# A nanobody at the surface of a STAS domain-containing protein

Our starting design is a nanobody that sits across strands and loops of a STAS domain-containing protein, with CDR2 on an acidic patch and CDR3 alongside the target's first strand. Every structure and binding effect here is inferred by computation, not observed.

The target: MSTVILGEDLGIETSADLKQKLAAVLTQDGELVLDAGEVRRIHTASVQLLCAFVQARRSAGLQTEFDGCNDTFRDAARLLGVTDALGLSASNDNLKSVENAA

The starting nanobody: QVKLEESGGGSVQAGGSLRLSCAASGHTFNIYSMGWFRQVPGKEREGVARIYRSSGSTWYADSVRDRFTISQDNAKNTVYLQMNSLKLEDTAIYYCTLLQLDEDQPGLAKPVWGQGTQVTVSS

Backbone model:
């Protein structure tokens, strides 16, 4: 199991780097966790990239989870109406990034 | 490699308090976050709290929010979990965990687990 660190700044100027990071793990087998706990800034383009990533993995039967979602991240998803698309429907998330993968 | 050692577990009556400690030793570079999971035997592990080392930001499970507080002492590579107003359902094995950044693949992290410490809450 791998955890992808989303970092602090998911603004428009970093969206190409985000796209490359996601592409590198797009077809990774097993559960993939995206840690969103330090996100301080997020642009619509980055939200759209995350939606496309989650959907592409879902269509391939691959599981993707978000971890550590803070108010900044959750508010952005809610305002854009993509909470369900990202799989953030419940507020009782567990810390998936450290679950036993073996 | 990094090693985690938990302490502070034990038995307490409902409504009481305990403070857990976890010290990281060995190869302690590039620690991204430290936190706590718990497991009741026969059930799935659940996350309890996490603290992000650089920002100091915290995350808590809803079941412990406002009762538990996670904190860190970076000079000692140690995190603490202050557990107040303990309930019977808080009885579990508590594991310290950390995420350490992968040296070869920046942006990816791997978990490390402690051995666990028992917390028992009785009526």

We number sequentially along each chain. The nanobody's Tyr32, Arg50 and Tyr52 converge on the target's Asp35. Its Gly107 and Ala109 pair backbone to backbone with the target's Ile5 and Thr3, while its Phe37, Trp59 and Trp113 cover parts of the target's tail, between Asp93 and Glu99.

We call the best design so far the template. Mutated residues always belong to the nanobody, and the partners they touch to the target.

## Arg50→Tyr, Tyr52→Ser, Ser54→His

We begin in CDR2. Arg50 forms salt bridges with the target's Asp35 and Asp67, Tyr52 hydrogen-bonds to Asp35, and Ser54 grazes Glu38. With all three replaced, predicted affinity is far lower, and no reliable pose emerges. Losing charge pairing and aromatic packing together is the likely cause.

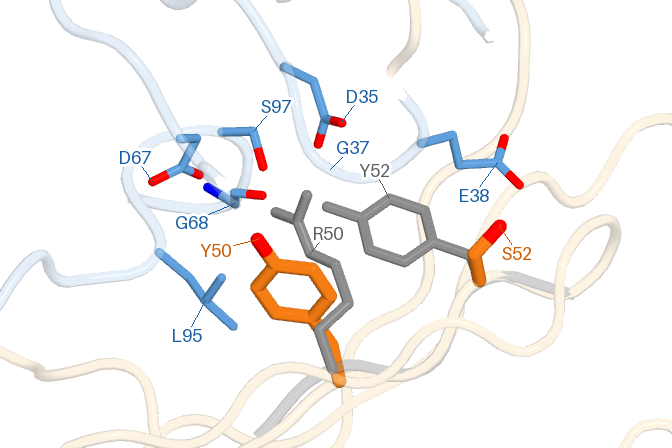
Arg50→Tyr and Tyr52→Ser overlaid on the template's pose near Asp35 and Asp67, with old side chains gray, new ones orange and target residues blue. The close-ups each come from a single predicted structure, whose polar contacts are dashed; only those that persist from model to model count as bonds in the text.

## Tyr52→Gly, Ser55→Val, Ser57→Lys

Tyr52 also lies against Gly37 and Glu38, Ser55 hydrogen-bonds to Glu38, and Ser57 brushes Gly37. This design is a poorer predicted binder, and its placement is uncertain. Keeping Arg50 is apparently not enough when its neighbours give up their hydrogen bonds.

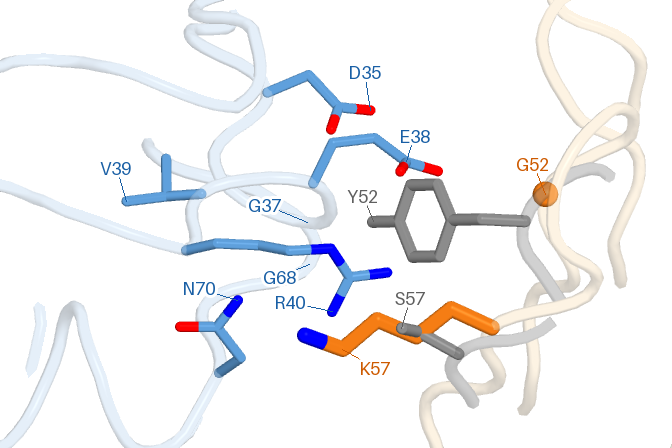
Tyr52→Gly and Ser57→Lys beside the target's Asp35, Gly37 and Glu38.

## Ser55→Thr, Gly107→Tyr, Lys110→Tyr

Ser55 bonds to Glu38, Gly107 holds Ile5 through its backbone, and Lys110 has no steady partner. The combination is predicted to be beneficial and becomes our template.

Both hydrogen bonds survive, while Tyr107 now rests on Lys21 and Tyr110 on Ser2. The added packing plausibly helps, but the pose also shifts and other contacts change, so no one mutation gets the credit.

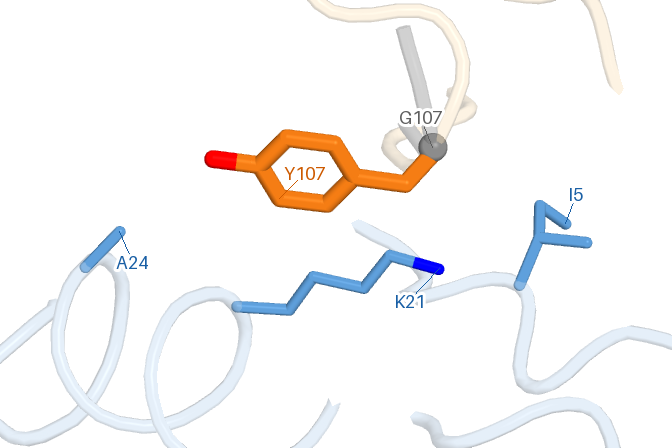
Gly107→Tyr with the target's Ile5, Lys21 and Ala24.

## Ser33→Ala, Ser54→Arg

Neither serine touches the target steadily in the template. The new design is expected to be a stronger binder, and we carry both mutations forward.

Arg54 forms salt bridges with Glu8 and Glu38, a natural match for this acidic surface. The pose shifts, restoring a bond from the nanobody's Tyr32 to Asp35 that the previous step had lost. Ala33 makes no steady contact, though it could act indirectly.

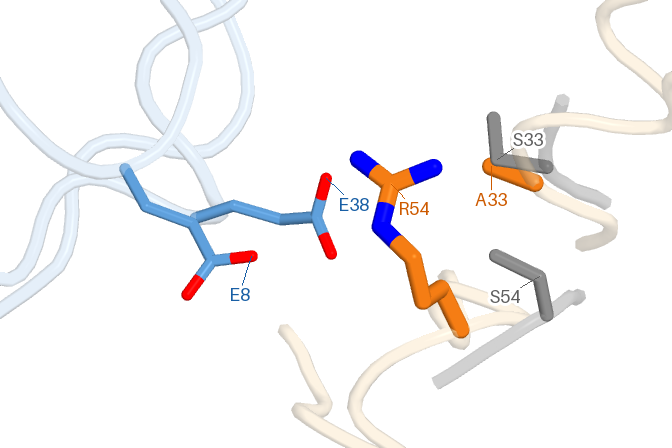
Ser54→Arg and Ser33→Ala with the target's Glu8 and Glu38.

## Leu101→Pro, Tyr107→His

In CDR3, Leu101 just reaches Ile5, and Tyr107 leans on Lys21. Predicted affinity is lower, so the template stays. Pro101 packs against Ile5 and His107 keeps the tyrosine's contacts, but the nanobody shifts and loses some packing on the target's Asn94 and Leu95. Proline may be reshaping the loop.

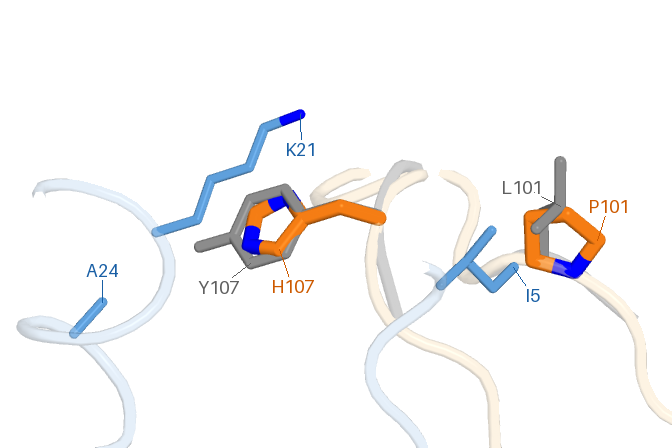
Tyr107→His and Leu101→Pro near the target's Ile5 and Lys21.

## Arg50→Phe, Tyr52→Phe, Ser57→Asp

Arg50 and Tyr52 both engage Asp35, and Ser57 skims Gly37. These mutations are predicted to be strongly deleterious, leaving no dependable pose. Phenylalanine offers neither a charge nor a hydroxyl, and the acidic patch may repel the added aspartate.

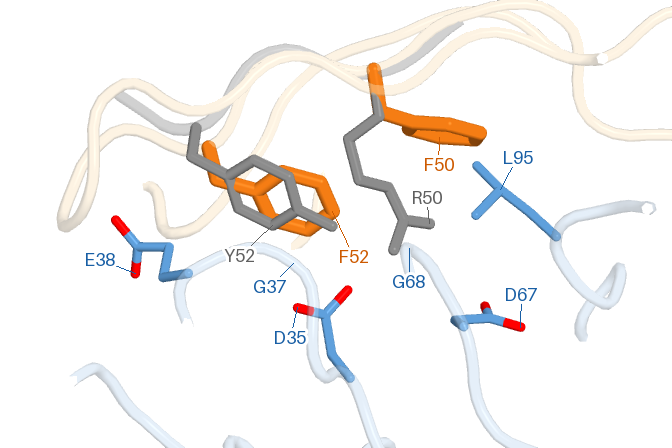
Tyr52→Phe and Arg50→Phe laid onto the template's pose by the target's Asp35 and Asp67.

## Tyr52→Thr, Thr55→Tyr, Leu108→Ile

Tyr52 spans Asp35, Gly37 and Glu38, Thr55 bonds to Glu38, and Leu108 sits against Val4. We get a much poorer predicted binder.

Thr52 bonds to Glu38, and Tyr55 reaches Glu8, Glu38 and Arg40. But position 52 lets go of Asp35, the nanobody's Arg50 loses Asp67, and Ile108 only grazes the strand. Peripheral gains seem unable to repay central losses.

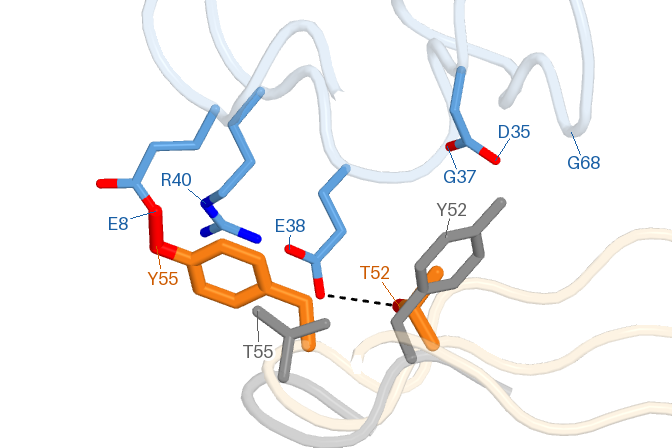
Tyr52→Thr and Thr55→Tyr among the target's Glu8, Asp35, Glu38 and Arg40.

## Thr55→Ile, Leu99→Phe

Thr55 offers Glu38 a hydrogen bond, while Leu99 hardly meets Thr3. The pair is predicted to be neutral, and we keep the template. In a shifted pose, Ile55 packs against Glu8 and Glu38, perhaps compensating for the lost bond. Phe99 remains marginal.

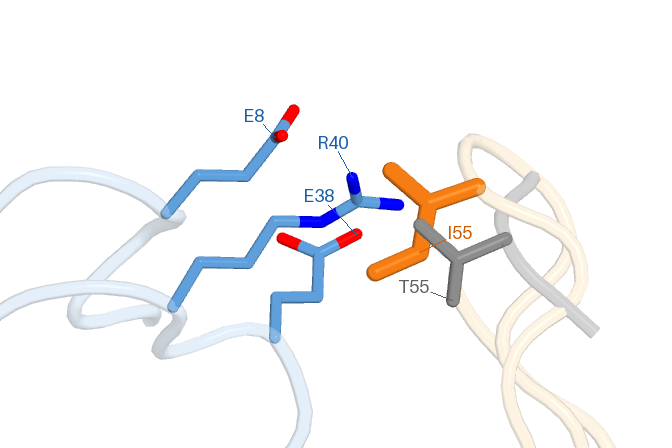
Thr55→Ile with the target's Glu8, Glu38 and Arg40.

## Leu99→Asp, Tyr110→Trp

Leu99 lightly touches Thr3, and Tyr110 covers Ser2. This time predicted affinity is far lower. Trp110 adds contact with Met1, but the pose moves and some packing on Glu38 and Leu95 disappears. Asp99 still only brushes Thr3; an unpaired negative charge may be costly where leucine and phenylalanine are tolerated.

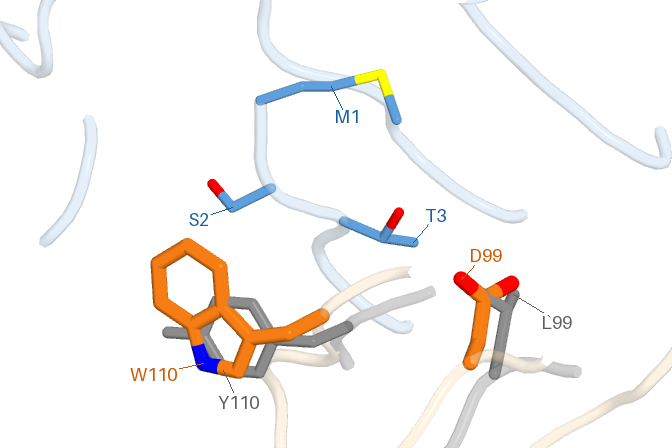
Tyr110→Trp and Leu99→Asp by the target's Met1, Ser2 and Thr3.

## Arg54→Asn, Trp59→Thr

Arg54 pairs with Glu8 and Glu38, and Trp59 lies across Gly68, Asp93, Asn94 and Leu95. The result is expected to be a weaker binder. Asn54 finds no steady partner, and Thr59 retains only Asn94 and Leu95. Either loss could be responsible.

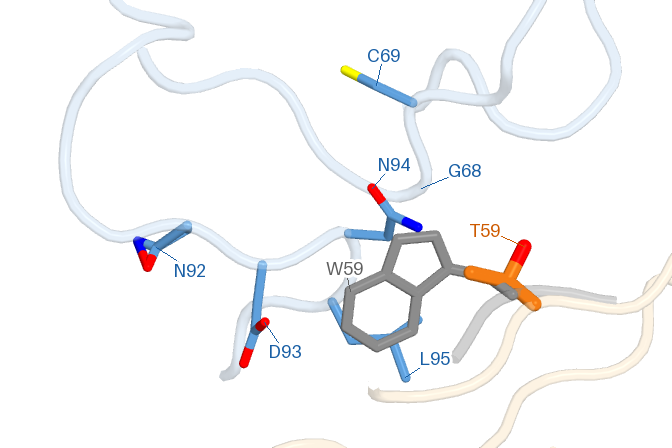
Trp59→Thr with the target's Gly68, Asp93, Asn94 and Leu95.

## Arg50→Thr, Tyr107→Asp, Pro111→Phe

Here three regions change at once: Arg50 bridges the two aspartates, Tyr107 meets Ile5 and Lys21, and Pro111 rests on Val98. The design is a far poorer predicted binder and cannot be placed with confidence. The missing arginine fits our earlier results, though the other mutations may contribute.

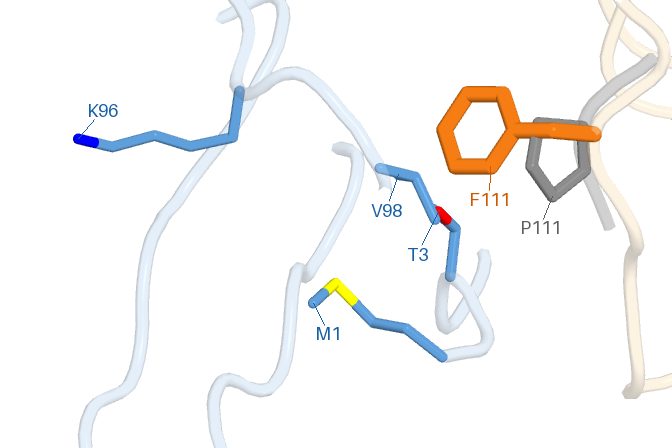
Pro111→Phe overlaid on the template's pose near the target's Met1 and Val98.

## Arg50→Pro, Tyr52→Pro, Ala109→Arg

Arg50 and Tyr52 hold Asp35, while Ala109 pairs with Thr3 and touches Ile5. Predicted affinity is much lower, with no settled pose. Two prolines remove the polar side chains and probably distort the CDR2 backbone too.

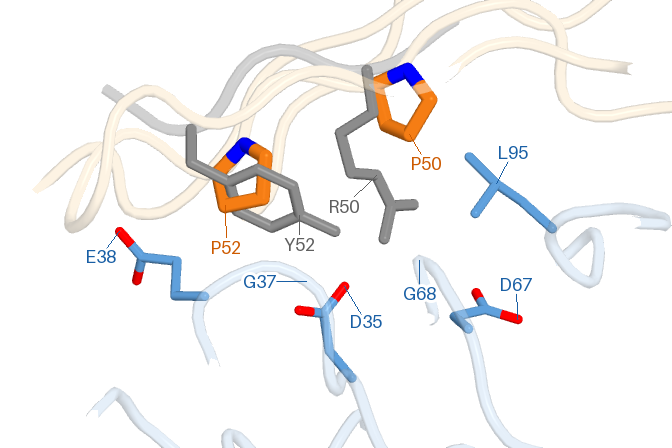
Arg50→Pro and Tyr52→Pro laid onto the template's pose beside the target's Asp35 and Asp67.

## Arg54→Lys, Trp59→Leu, Ala109→His

Arg54 reaches two glutamates, Trp59 covers Gly68 and the tail, and Ala109 sits against Ile5. Together the mutations are predicted to be deleterious.

His109 keeps the backbone pairing and gains a bond to Asp35. Leu59, however, trades Asp93 and Asn94 for Asn70, and Lys54 makes no steady contact. Charge alone may not replace arginine's reach and broad hydrogen-bonding tip.

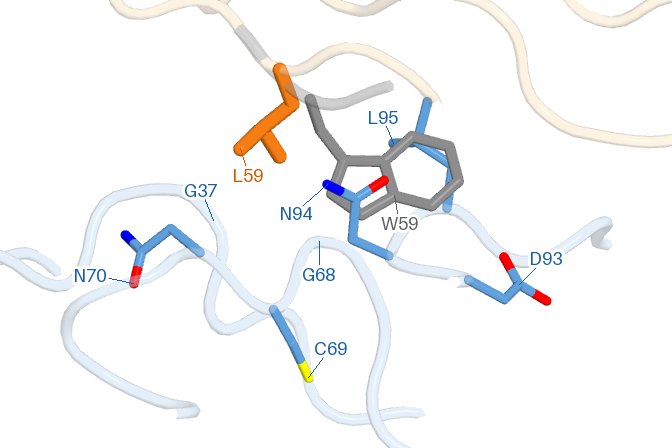
Trp59→Leu with the target's Gly68, Asn70 and Leu95.

## Tyr32→Phe, Arg50→His, Leu108→Asp

Tyr32 hydrogen-bonds to Asp35 and Glu38, Arg50 pairs with Asp35 and Asp67, and Leu108 contacts Val4. This design is expected to be a much weaker binder, and it has no trustworthy pose. Likely costs include stripping partners from Asp35 and putting a charge against valine.

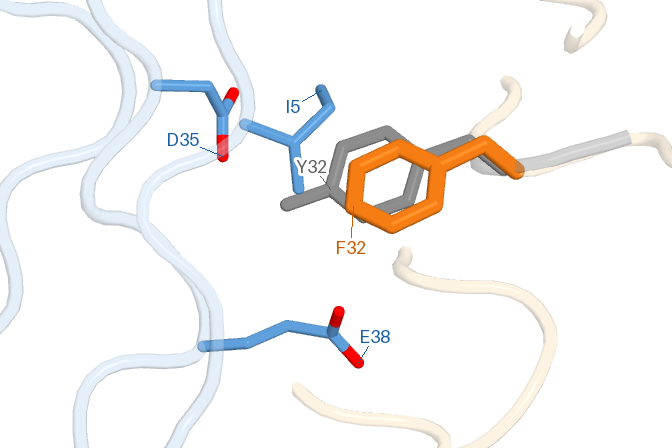
Tyr32→Phe overlaid on the template's pose with the target's Ile5, Asp35 and Glu38.

## Tyr32→Gln, Trp59→Tyr, Tyr107→Trp

Tyr32 touches Ile5, Asp35 and Glu38, Trp59 lies on the tail, and Tyr107 on Lys21. Predicted affinity is lower. Trp107 extends its packing to Val4, Ala24 and Val25, but Gln32 loses Asp35, and Tyr59 leaves the tail for Gly37 and Asn70. Those losses appear to outweigh the gain.

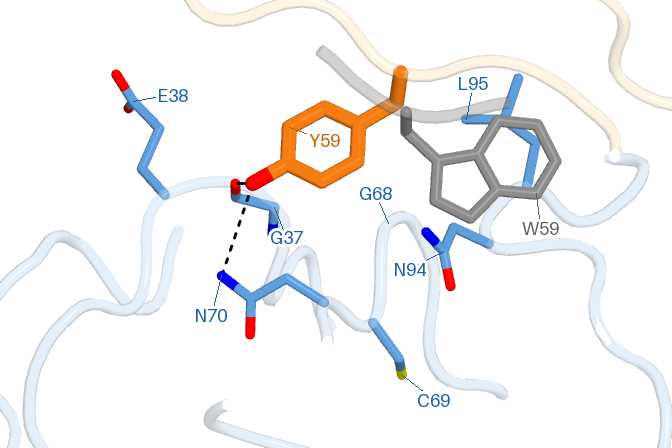
Trp59→Tyr with the target's Gly37, Asn70 and Leu95.

## Thr55→Ile, Ala109→Tyr

Thr55 bonds to Glu38, and Ala109 lies along Thr3 and Ile5. The pair is predicted to be strongly deleterious, and no reliable pose is found. Since Ile55 appeared in a neutral design, suspicion falls on Tyr109, which may be too large for a space that accommodates histidine.

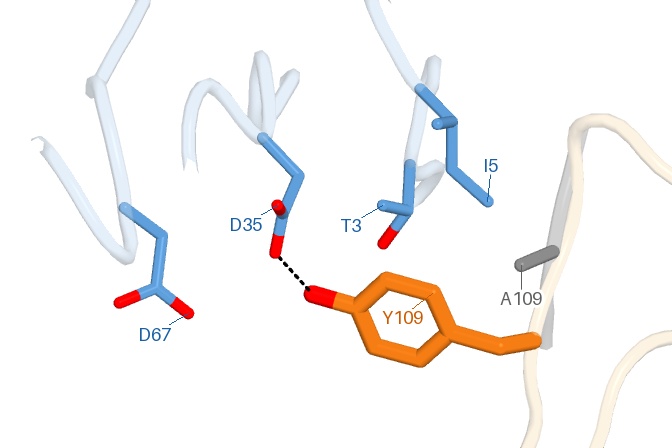
Ala109→Tyr with the target's Thr3, Ile5, Asp35 and Asp67.

## Ser57→Val, Leu101→Lys, Gln105→Arg

Ser57 skims Gly37, Leu101 grazes Ile5, and Gln105 has no steady contact. This design is a better predicted binder, and we keep all three mutations.

Lys101 packs against Ile5, while Val57 and Arg105 only brush Gly37 and Ala24, respectively. These contacts explain little. Added positive charge near an acidic target is one possible reason.

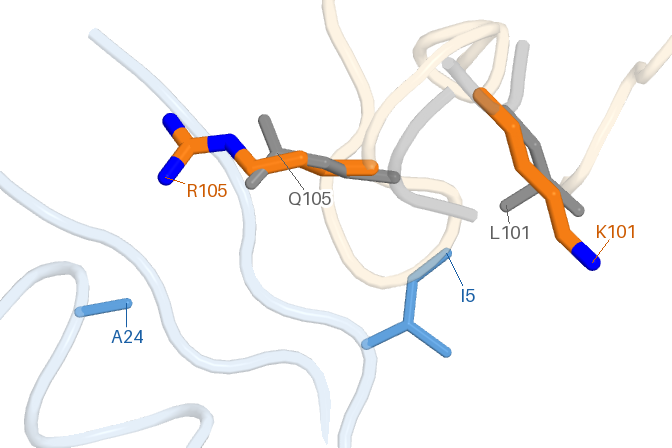
Leu101→Lys and Gln105→Arg with the target's Ile5 and Ala24.

## What this target wants

That last design is our best overall: QVKLEESGGGSVQAGGSLRLSCAASGHTFNIYAMGWFRQVPGKEREGVARIYRRTGVTWYADSVRDRFTISQDNAKNTVYLQMNSLKLEDTAIYYCTLLQKDEDRPYLAYPVWGQGTQVTVSS

It carries Ser33→Ala, Ser54→Arg, Ser55→Thr, Ser57→Val, Leu101→Lys, Gln105→Arg, Gly107→Tyr and Lys110→Tyr. Its predicted affinity is far higher than the starting design's, and its interface is modelled with confidence.

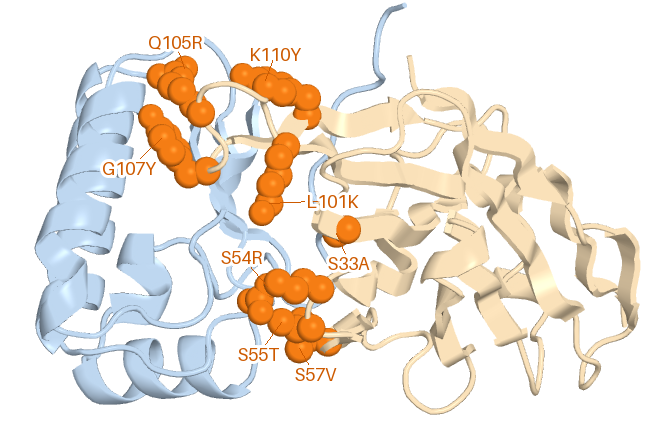
The final complex, with the target pale blue, the nanobody pale orange and side chains that differ from the start as orange spheres.

The predictions favor a nanobody that meets the target's Asp35 with Tyr32, Arg50 and Tyr52, the arginine also reaching Asp67. They favor arginine at 54 for the target's Glu8, and a broad tryptophan at 59 for its tail. Position 55 seems more forgiving.

In CDR3, they favor backbone pairing at 107 and 109, tyrosines at 107 and 110, leucine at 108 and a small side chain at 109. Because mutations came in groups, these preferences remain inferences. The predictions argue against adding acidic residues or prolines at the interface, and against trading the Asp35 network for extra contacts at the rim.